Mutating a nanobody against a YslB family protein

The starting design was a nanobody (VHH) modelled against a YslB family protein from Savagea, where it sat across a short loop and the helical residues on either side. All structures and effects described here came from computational predictions of the interface, and none was measured.

Target sequence: MVNTLANNETVRPTKFGYELLRYHVIPAILGKHEDDILYWVGKEIAREFPLFSLQELPDFFREADWGNLSIEKEKSDTIVYALTRPTLEDFEQASHALEAGFLAAQHEALQKRVTECYAEKNAKKQVILFEVKWDSSNK

Starting nanobody sequence: DVQLVESGGGVVQPGGSLRLSCVASGYTGTFKYSGWYRQAPGKEREKVAHIYKVGYTNYADSAKGRFTISRDESKNTVYLQMNSLRPEDTAAYYCRAIDSDGYYEYWGQGTLVTVSS

Modelled complex:
């Protein structure tokens, strides 16, 4: 029996509401400092939501509606992620420094290595590439 | 001293149900994150379900439609209701919590679930 007075957990933010905040309001507030500030904020979000393992990254990205994350390439001191989001028209134009900061901080926390991440748009494939690099020493 | 203690595991036949509980002590307030993980012998530990402080839940594909995570804040307890259990659900089940500031992660000792005829 459905309780008509219960909190309605099926209510979700609209796509427009998310797009308005992420791709219009935040850039307007941050201006030319958007990338640097979002990178830092991404690291703070990673501290607030520490993952158990890097295998949880794709699930977190989908849950946050950041997109579909997959591994493009992996080396001893580098991993490249590819990010796609087929339902959001402003995706290619936006800053992805938020995601980059999150990735850097999660890798650093789980791997115990100083880590940075650089976002790069691949216009040919319409994906965002994140190059995550860390110190390759075994310490 | 924050401690998480799981209970409710046991042996059940396929198609059966179990309710796992994770009771927290030494913590005031609601964890930012609470989750259930499991580890079968010879396999890596994997997320089964989680619940954020604000009430959003998420489930692994293997758990969707069969398992429900919930929270009772008055008892500092997080539950995993497991229905329609299958032999592949056999594992040690662990509770994970992250404090409100996101600085500390806590794990319980685990509770064993065995699904066999």
């Amino acid at each position: 029996m459905v309780n008509t007075l219960a909190n309605n957990e099926t209510v979700r933010p609209t796509k427009f509401g998310y797009e308005l905040l992420r791709y219009h309001v935040i850039p307007a507030i941050l201006g030319k400092h958007e990338d640097d500030i979002l990178y830092w904020v991404g690291k703070e979000i990673a501290r607030e939501f520490p993952l158990f393992s890097l295998q949880e990254l794709p699930d977190f990205f989908r849950e946050a509606d950041w997109g579909n994350l997959s591994i493009e390439k992996e080396k001893s001191d580098t991993i490249v992620y590819a990010l796609t989001r087929p339902t959001l028209e402003d995706f290619e134009q936006a800053s992805h420094a938020l995601e980059a900061g999150f990735l850097a901080a999660q890798h650093e926390a789980l791997q115990k290595r100083v880590t940075e991440c650089y976002a790069e748009k691949n216009a040919k494939k319409q994906v965002i590439l994140f190059e995550v690099k860390w110190d390759s020493s075994n310490k | 001293d924050v401690q998480l203690v799981e209970s409710g595991g046991g042996v059940v036949q396929p198609g059966g149900s179990l309710r796992l509980s994770c009771v927290a002590s030494g913590y005031t307030g609601t964890f930012k994150y609470s989750g259930w993980y499991r580890q079968a012998p010879g396999k890596e530990r994997e997320k089964v379900a989680h619940i954020y402080k604000v009430g959003y839940t998420n489930y692994a594909d293997s758990a969707k439609g069969r398992f429900t995570i919930s929270r009772d804040e008055s008892k500092n307890t997080v539950y995993l209701q497991m229905n329609s259990l299958r032999p592949e659900d056999t594992a040690a089940y662990y509770c994970r919590a992250i404090d409100s500031d996101g600085y500390y992660e806590y794990w319980g000792q685990g509770t064993l679930v065995t699904v066999s005829s």

Residues are numbered sequentially along each chain, not by an antibody scheme. On one side of the site, the binder's K32 in CDR1 formed a salt bridge with target E48 and lay against target F49, while Y103 in CDR3 hydrogen bonded to target R47. In the middle, CDR3 residue I98 rested on target P50, whose backbone made a hydrogen bond with binder R96. Target F52 was surrounded by R96 and the binder's framework residues Y37, R45 and W107, with Y37 also hydrogen bonding to target E56. On the other side, H50, Y52 and N58 of CDR2 gathered around target E63.

The first step was I98L, which on its own appeared to disfavor binding in the prediction. Isoleucine had rested on the ring of target P50, whereas the leucine variant could not be placed on the target with confidence. The two side chains are the same size but branch differently, so shape may have mattered. The starting design remained the working design.

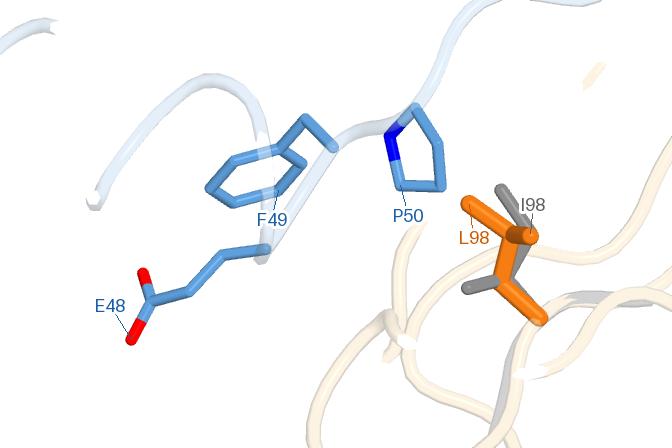
Binder mutation I98L is laid onto the earlier pose near target E48, F49 and P50, with the old side chain gray, the new one orange and target residues blue. The close-ups each come from a single predicted structure, whose polar contacts are dashed; a bond that most other predictions lack is treated as absent in the text.

S100D, in CDR3, was predicted to render the binder far less potent. The serine had no consistent contact with the target, and the aspartate variant had no reliable pose. Added negative charge may have been unwelcome at a site rich in acidic residues, but the contacts did not explain the result. Serine stayed.

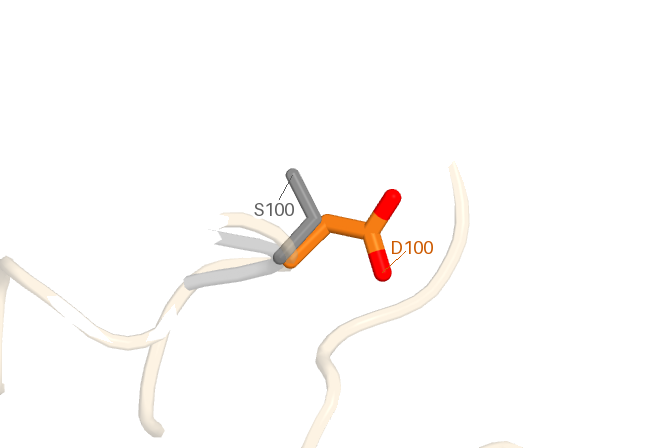
Binder mutation S100D is laid onto the earlier pose, with no target residue near enough to draw.

I98V probably made a much worse binder, according to the model, and was dropped. Valine keeps the branching of isoleucine but is one carbon shorter. No dependable pose emerged, which suggested that the contact with target P50 needed the extra reach.

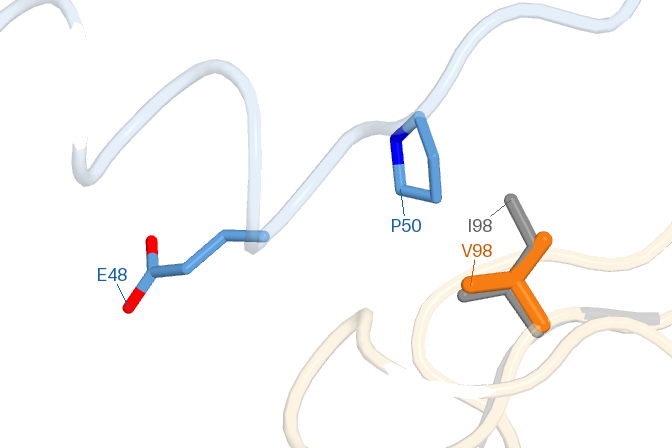
Binder mutation I98V is laid onto the earlier pose beside target E48 and P50.

Judged against the working design, I98A conferred greatly diminished predicted binding and was also discarded. Alanine removed most of the nonpolar surface that had covered target P50, a plausible reason why the binder's placement became uncertain.

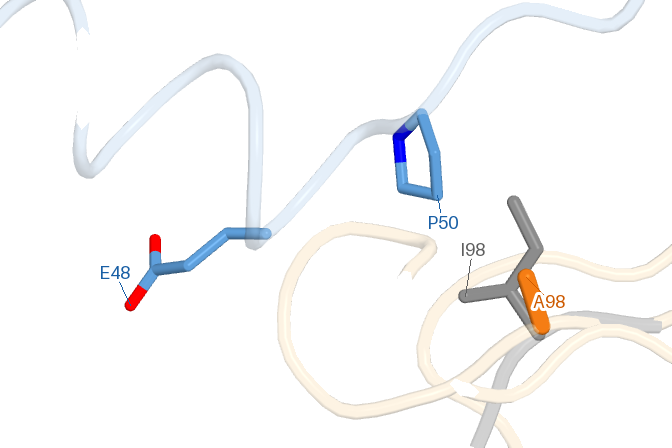
Binder mutation I98A is shown on the earlier pose with target E48 and P50.

Taken alone, K32S was computed to disfavor binding strongly. The lysine had offered both a positive charge to target E48 and a long carbon chain to target F49. Short, neutral serine could be expected to supply neither, and the variant had no trustworthy pose. Lysine was retained.

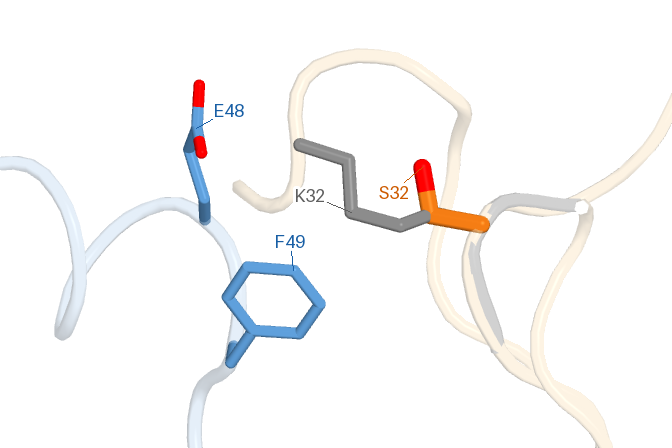
Binder mutation K32S is laid onto the earlier pose next to target E48 and F49.

G102S, in CDR3, rendered the binder more potent in the prediction. The glycine had only grazed target R47, E48 and P50. With serine the pose shifted, and the new residue made no lasting contact, so direct interactions did not account for the gain. Serine is less flexible than glycine and may have steadied the loop. G102S entered the working design.

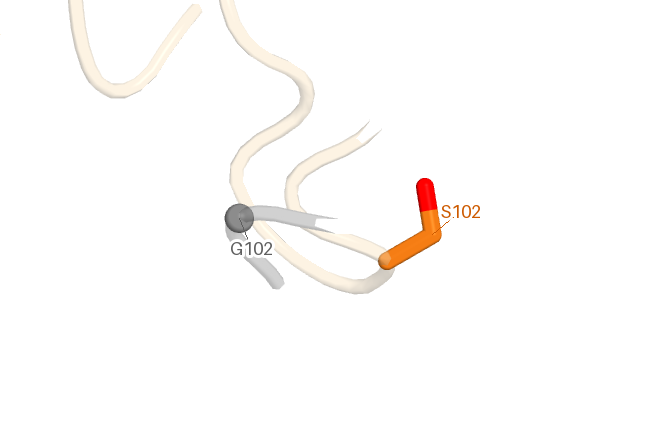
Binder mutation G102S is shown with the old binder laid onto the new pose and no target residue close enough to draw.

I98L was then tried with S102 in place, and the model marked it as probably a far worse binder. Leucine still reached target P50, but the nanobody moved. Binder Y52 gained contact with target P50, and binder V54 with target F49. In exchange, binder K32 no longer lay against target E48, and binder Y37 lost both its packing and its hydrogen bond with target E56. The new contacts apparently did not repay these losses, and isoleucine stayed.

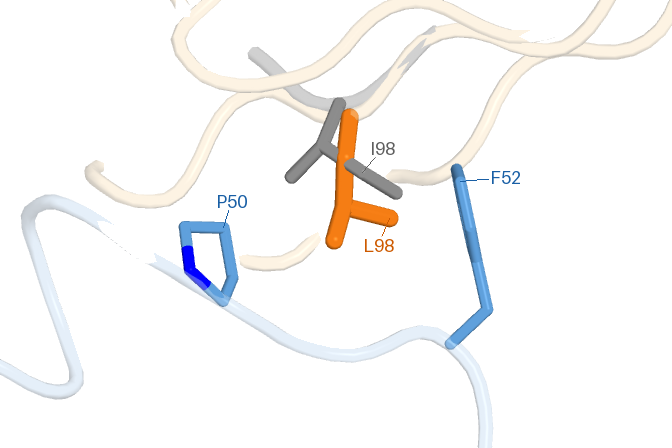
Binder mutation I98L is shown with target P50 and F52, the old binder laid onto the new pose.

Compared with the working design, Y103K gave much weaker modelled binding and was set aside. The tyrosine in that design lay against target R47 and E48. Lysine kept only the contact with R47 and brought its own positive charge close to that arginine, so repulsion probably added to the loss of the ring.

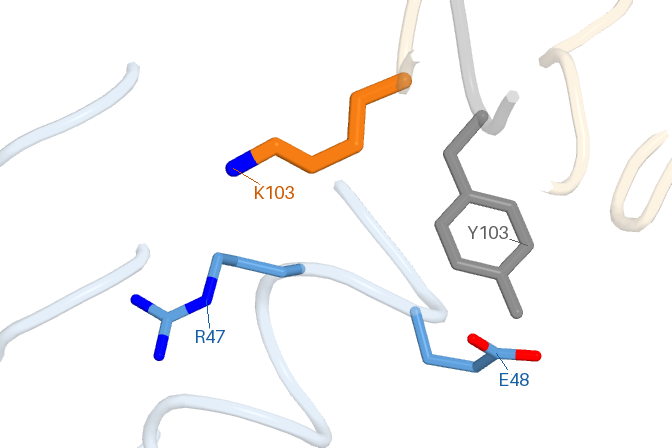
Binder mutation Y103K is shown beside target R47 and E48.

By itself, Y103W appeared to disfavor predicted binding sharply. The larger ring touched target A46, R47, P50 and A109, leaving E48 as the pose shifted. Binder K47 gained a salt bridge with target E56, and binder K32 now met target P50 and the backbone of target R47. However, K32 lost its salt bridge and packing with target E48, and binder Y37 its packing with target E56. The wider footprint seemed to come at the cost of a better arrangement, and tyrosine was kept.

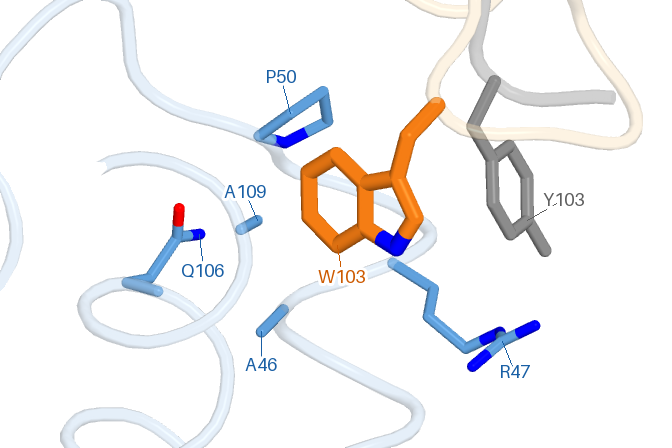
Binder mutation Y103W is shown with target A46, R47, P50, Q106 and A109, the old binder laid onto the new pose.

I98F left the binder far less potent in the model and was rejected. Where isoleucine had fitted against target P50, phenylalanine yielded no convincing pose. Its rigid ring was perhaps too bulky for the space beside the target's loop.

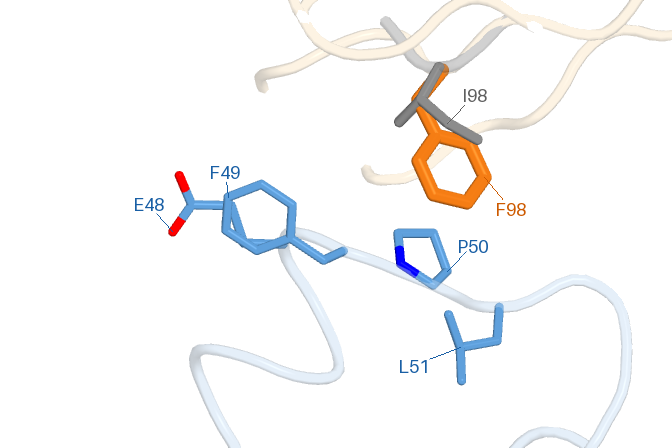
Binder mutation I98F is laid onto the earlier pose near target E48, F49, P50 and L51.

Y52V, in CDR2, was predicted to give what was probably a much poorer binder. The tyrosine had leaned on target F49 and E63 and hydrogen bonded to the latter. Valine is short and has no polar group to offer a carboxylate, which may be why the variant could not be placed reliably. It was not carried forward.

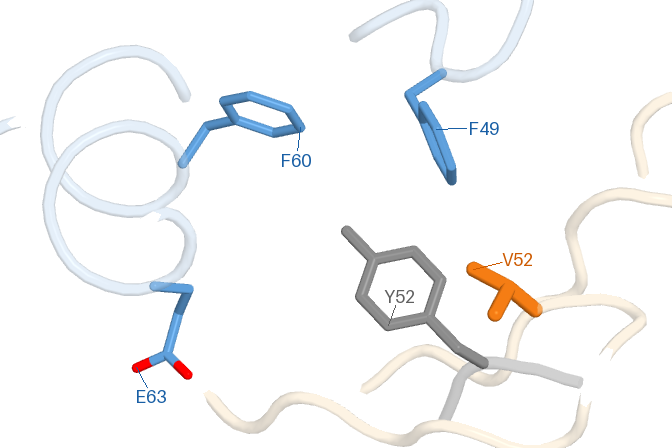
Binder mutation Y52V is shown with target F49, F60 and E63.

Relative to the working design, Y103R conferred diminished predicted binding. Arginine stayed against target R47 and formed a salt bridge with target E44, but gave up the tyrosine's contact with target E48. The bridge may explain why the setback was milder than with lysine, yet tyrosine remained in place.

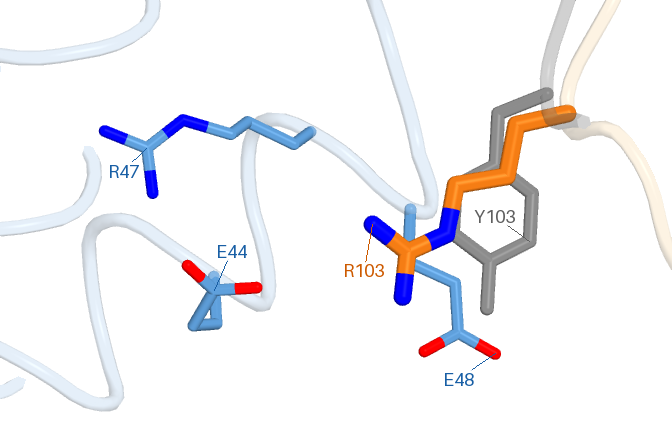
Binder mutation Y103R is shown with target E44, R47 and E48.

Taken on its own, Y52R appeared to favor binding strongly in the prediction. Arginine still lay against target E63 and replaced the tyrosine's hydrogen bond with a salt bridge. The position lost its contact with target F49, and binder N58 no longer touched E63, but pairing opposite charges seemed to outweigh both losses. Y52R joined G102S in the working design.

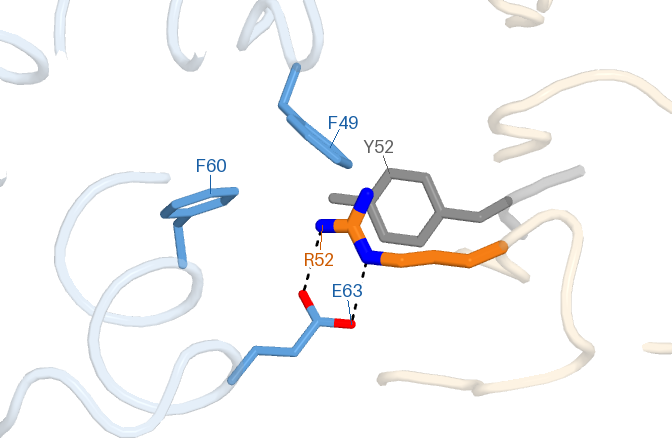
Binder mutation Y52R is shown with target F49, F60 and E63.

I98M was computed to make the binder much less potent and was not adopted. Methionine maintained contact with target P50, but the pose changed and binder K32 came away from target F49. A flexible, unbranched chain may have positioned the nanobody less precisely than isoleucine did.

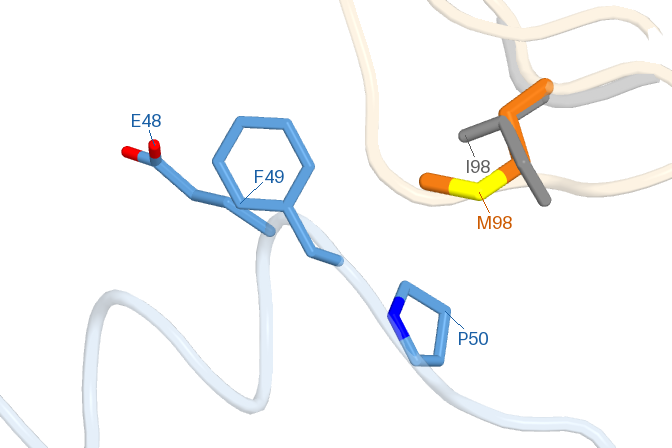
Binder mutation I98M is shown with target E48, F49 and P50, the old binder laid onto the new pose.

R52F probably produced a far worse binder, by the model's estimate. It removed the salt bridge with target E63, and no credible pose was found. Like valine, phenylalanine has no side-chain charge or hydrogen bond donor, which pointed to the glutamate's need for a polar partner. Arginine stayed.

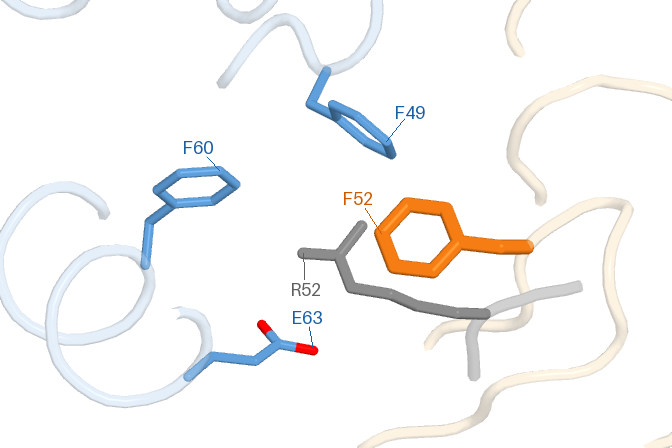
Binder mutation R52F is shown with target F49, F60 and E63.

Set against the working design, K32F conferred markedly diminished predicted binding and was discarded. The ring kept contact with target F49 but lost the packing and salt bridge with target E48, and binder Y103 parted from target R47. Together with K32S, this suggested that nonpolar contact alone could not replace the lysine's combination of reach and charge.

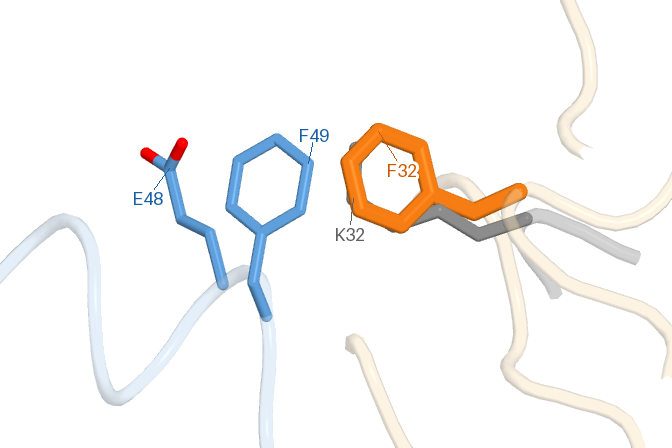
Binder mutation K32F is shown beside target E48 and F49.

The best design overall carried G102S and Y52R. It was predicted to bind far better than the starting design, and its interface was modelled with confidence.

Final nanobody sequence: DVQLVESGGGVVQPGGSLRLSCVASGYTGTFKYSGWYRQAPGKEREKVAHIRKVGYTNYADSAKGRFTISRDESKNTVYLQMNSLRPEDTAAYYCRAIDSDSYYEYWGQGTLVTVSS

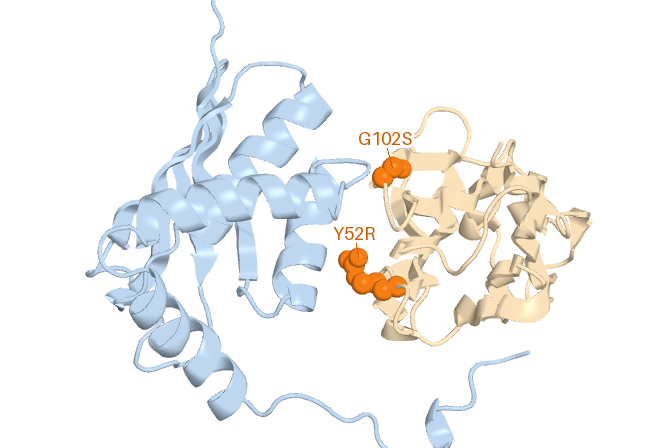
The whole final complex is shown with the target pale blue, the binder pale orange and the side chains introduced by Y52R and G102S as orange spheres.

The predictions favored a binder with long, positively charged side chains facing the glutamates on either side of the target's loop: K32 for target E48, and R52, supported by binder H50, for target E63. Between them, they preferred isoleucine at binder position 98 on target P50 over every smaller, larger or differently branched replacement tried. Tyrosine suited position 103 beside target R47 and E48, and serine did better than glycine at 102, presumably indirectly. Binder Y37, R45, R96 and W107 enclosed target F52 in both the starting and final designs, though they were never varied.

The changes to avoid, by these predictions, were nonpolar residues at binder position 52, loss of the charge at 32, aspartate at 100, and a positive charge or a larger ring at 103. New contacts were not favored when they came at the expense of the existing ones with target E48 and E56.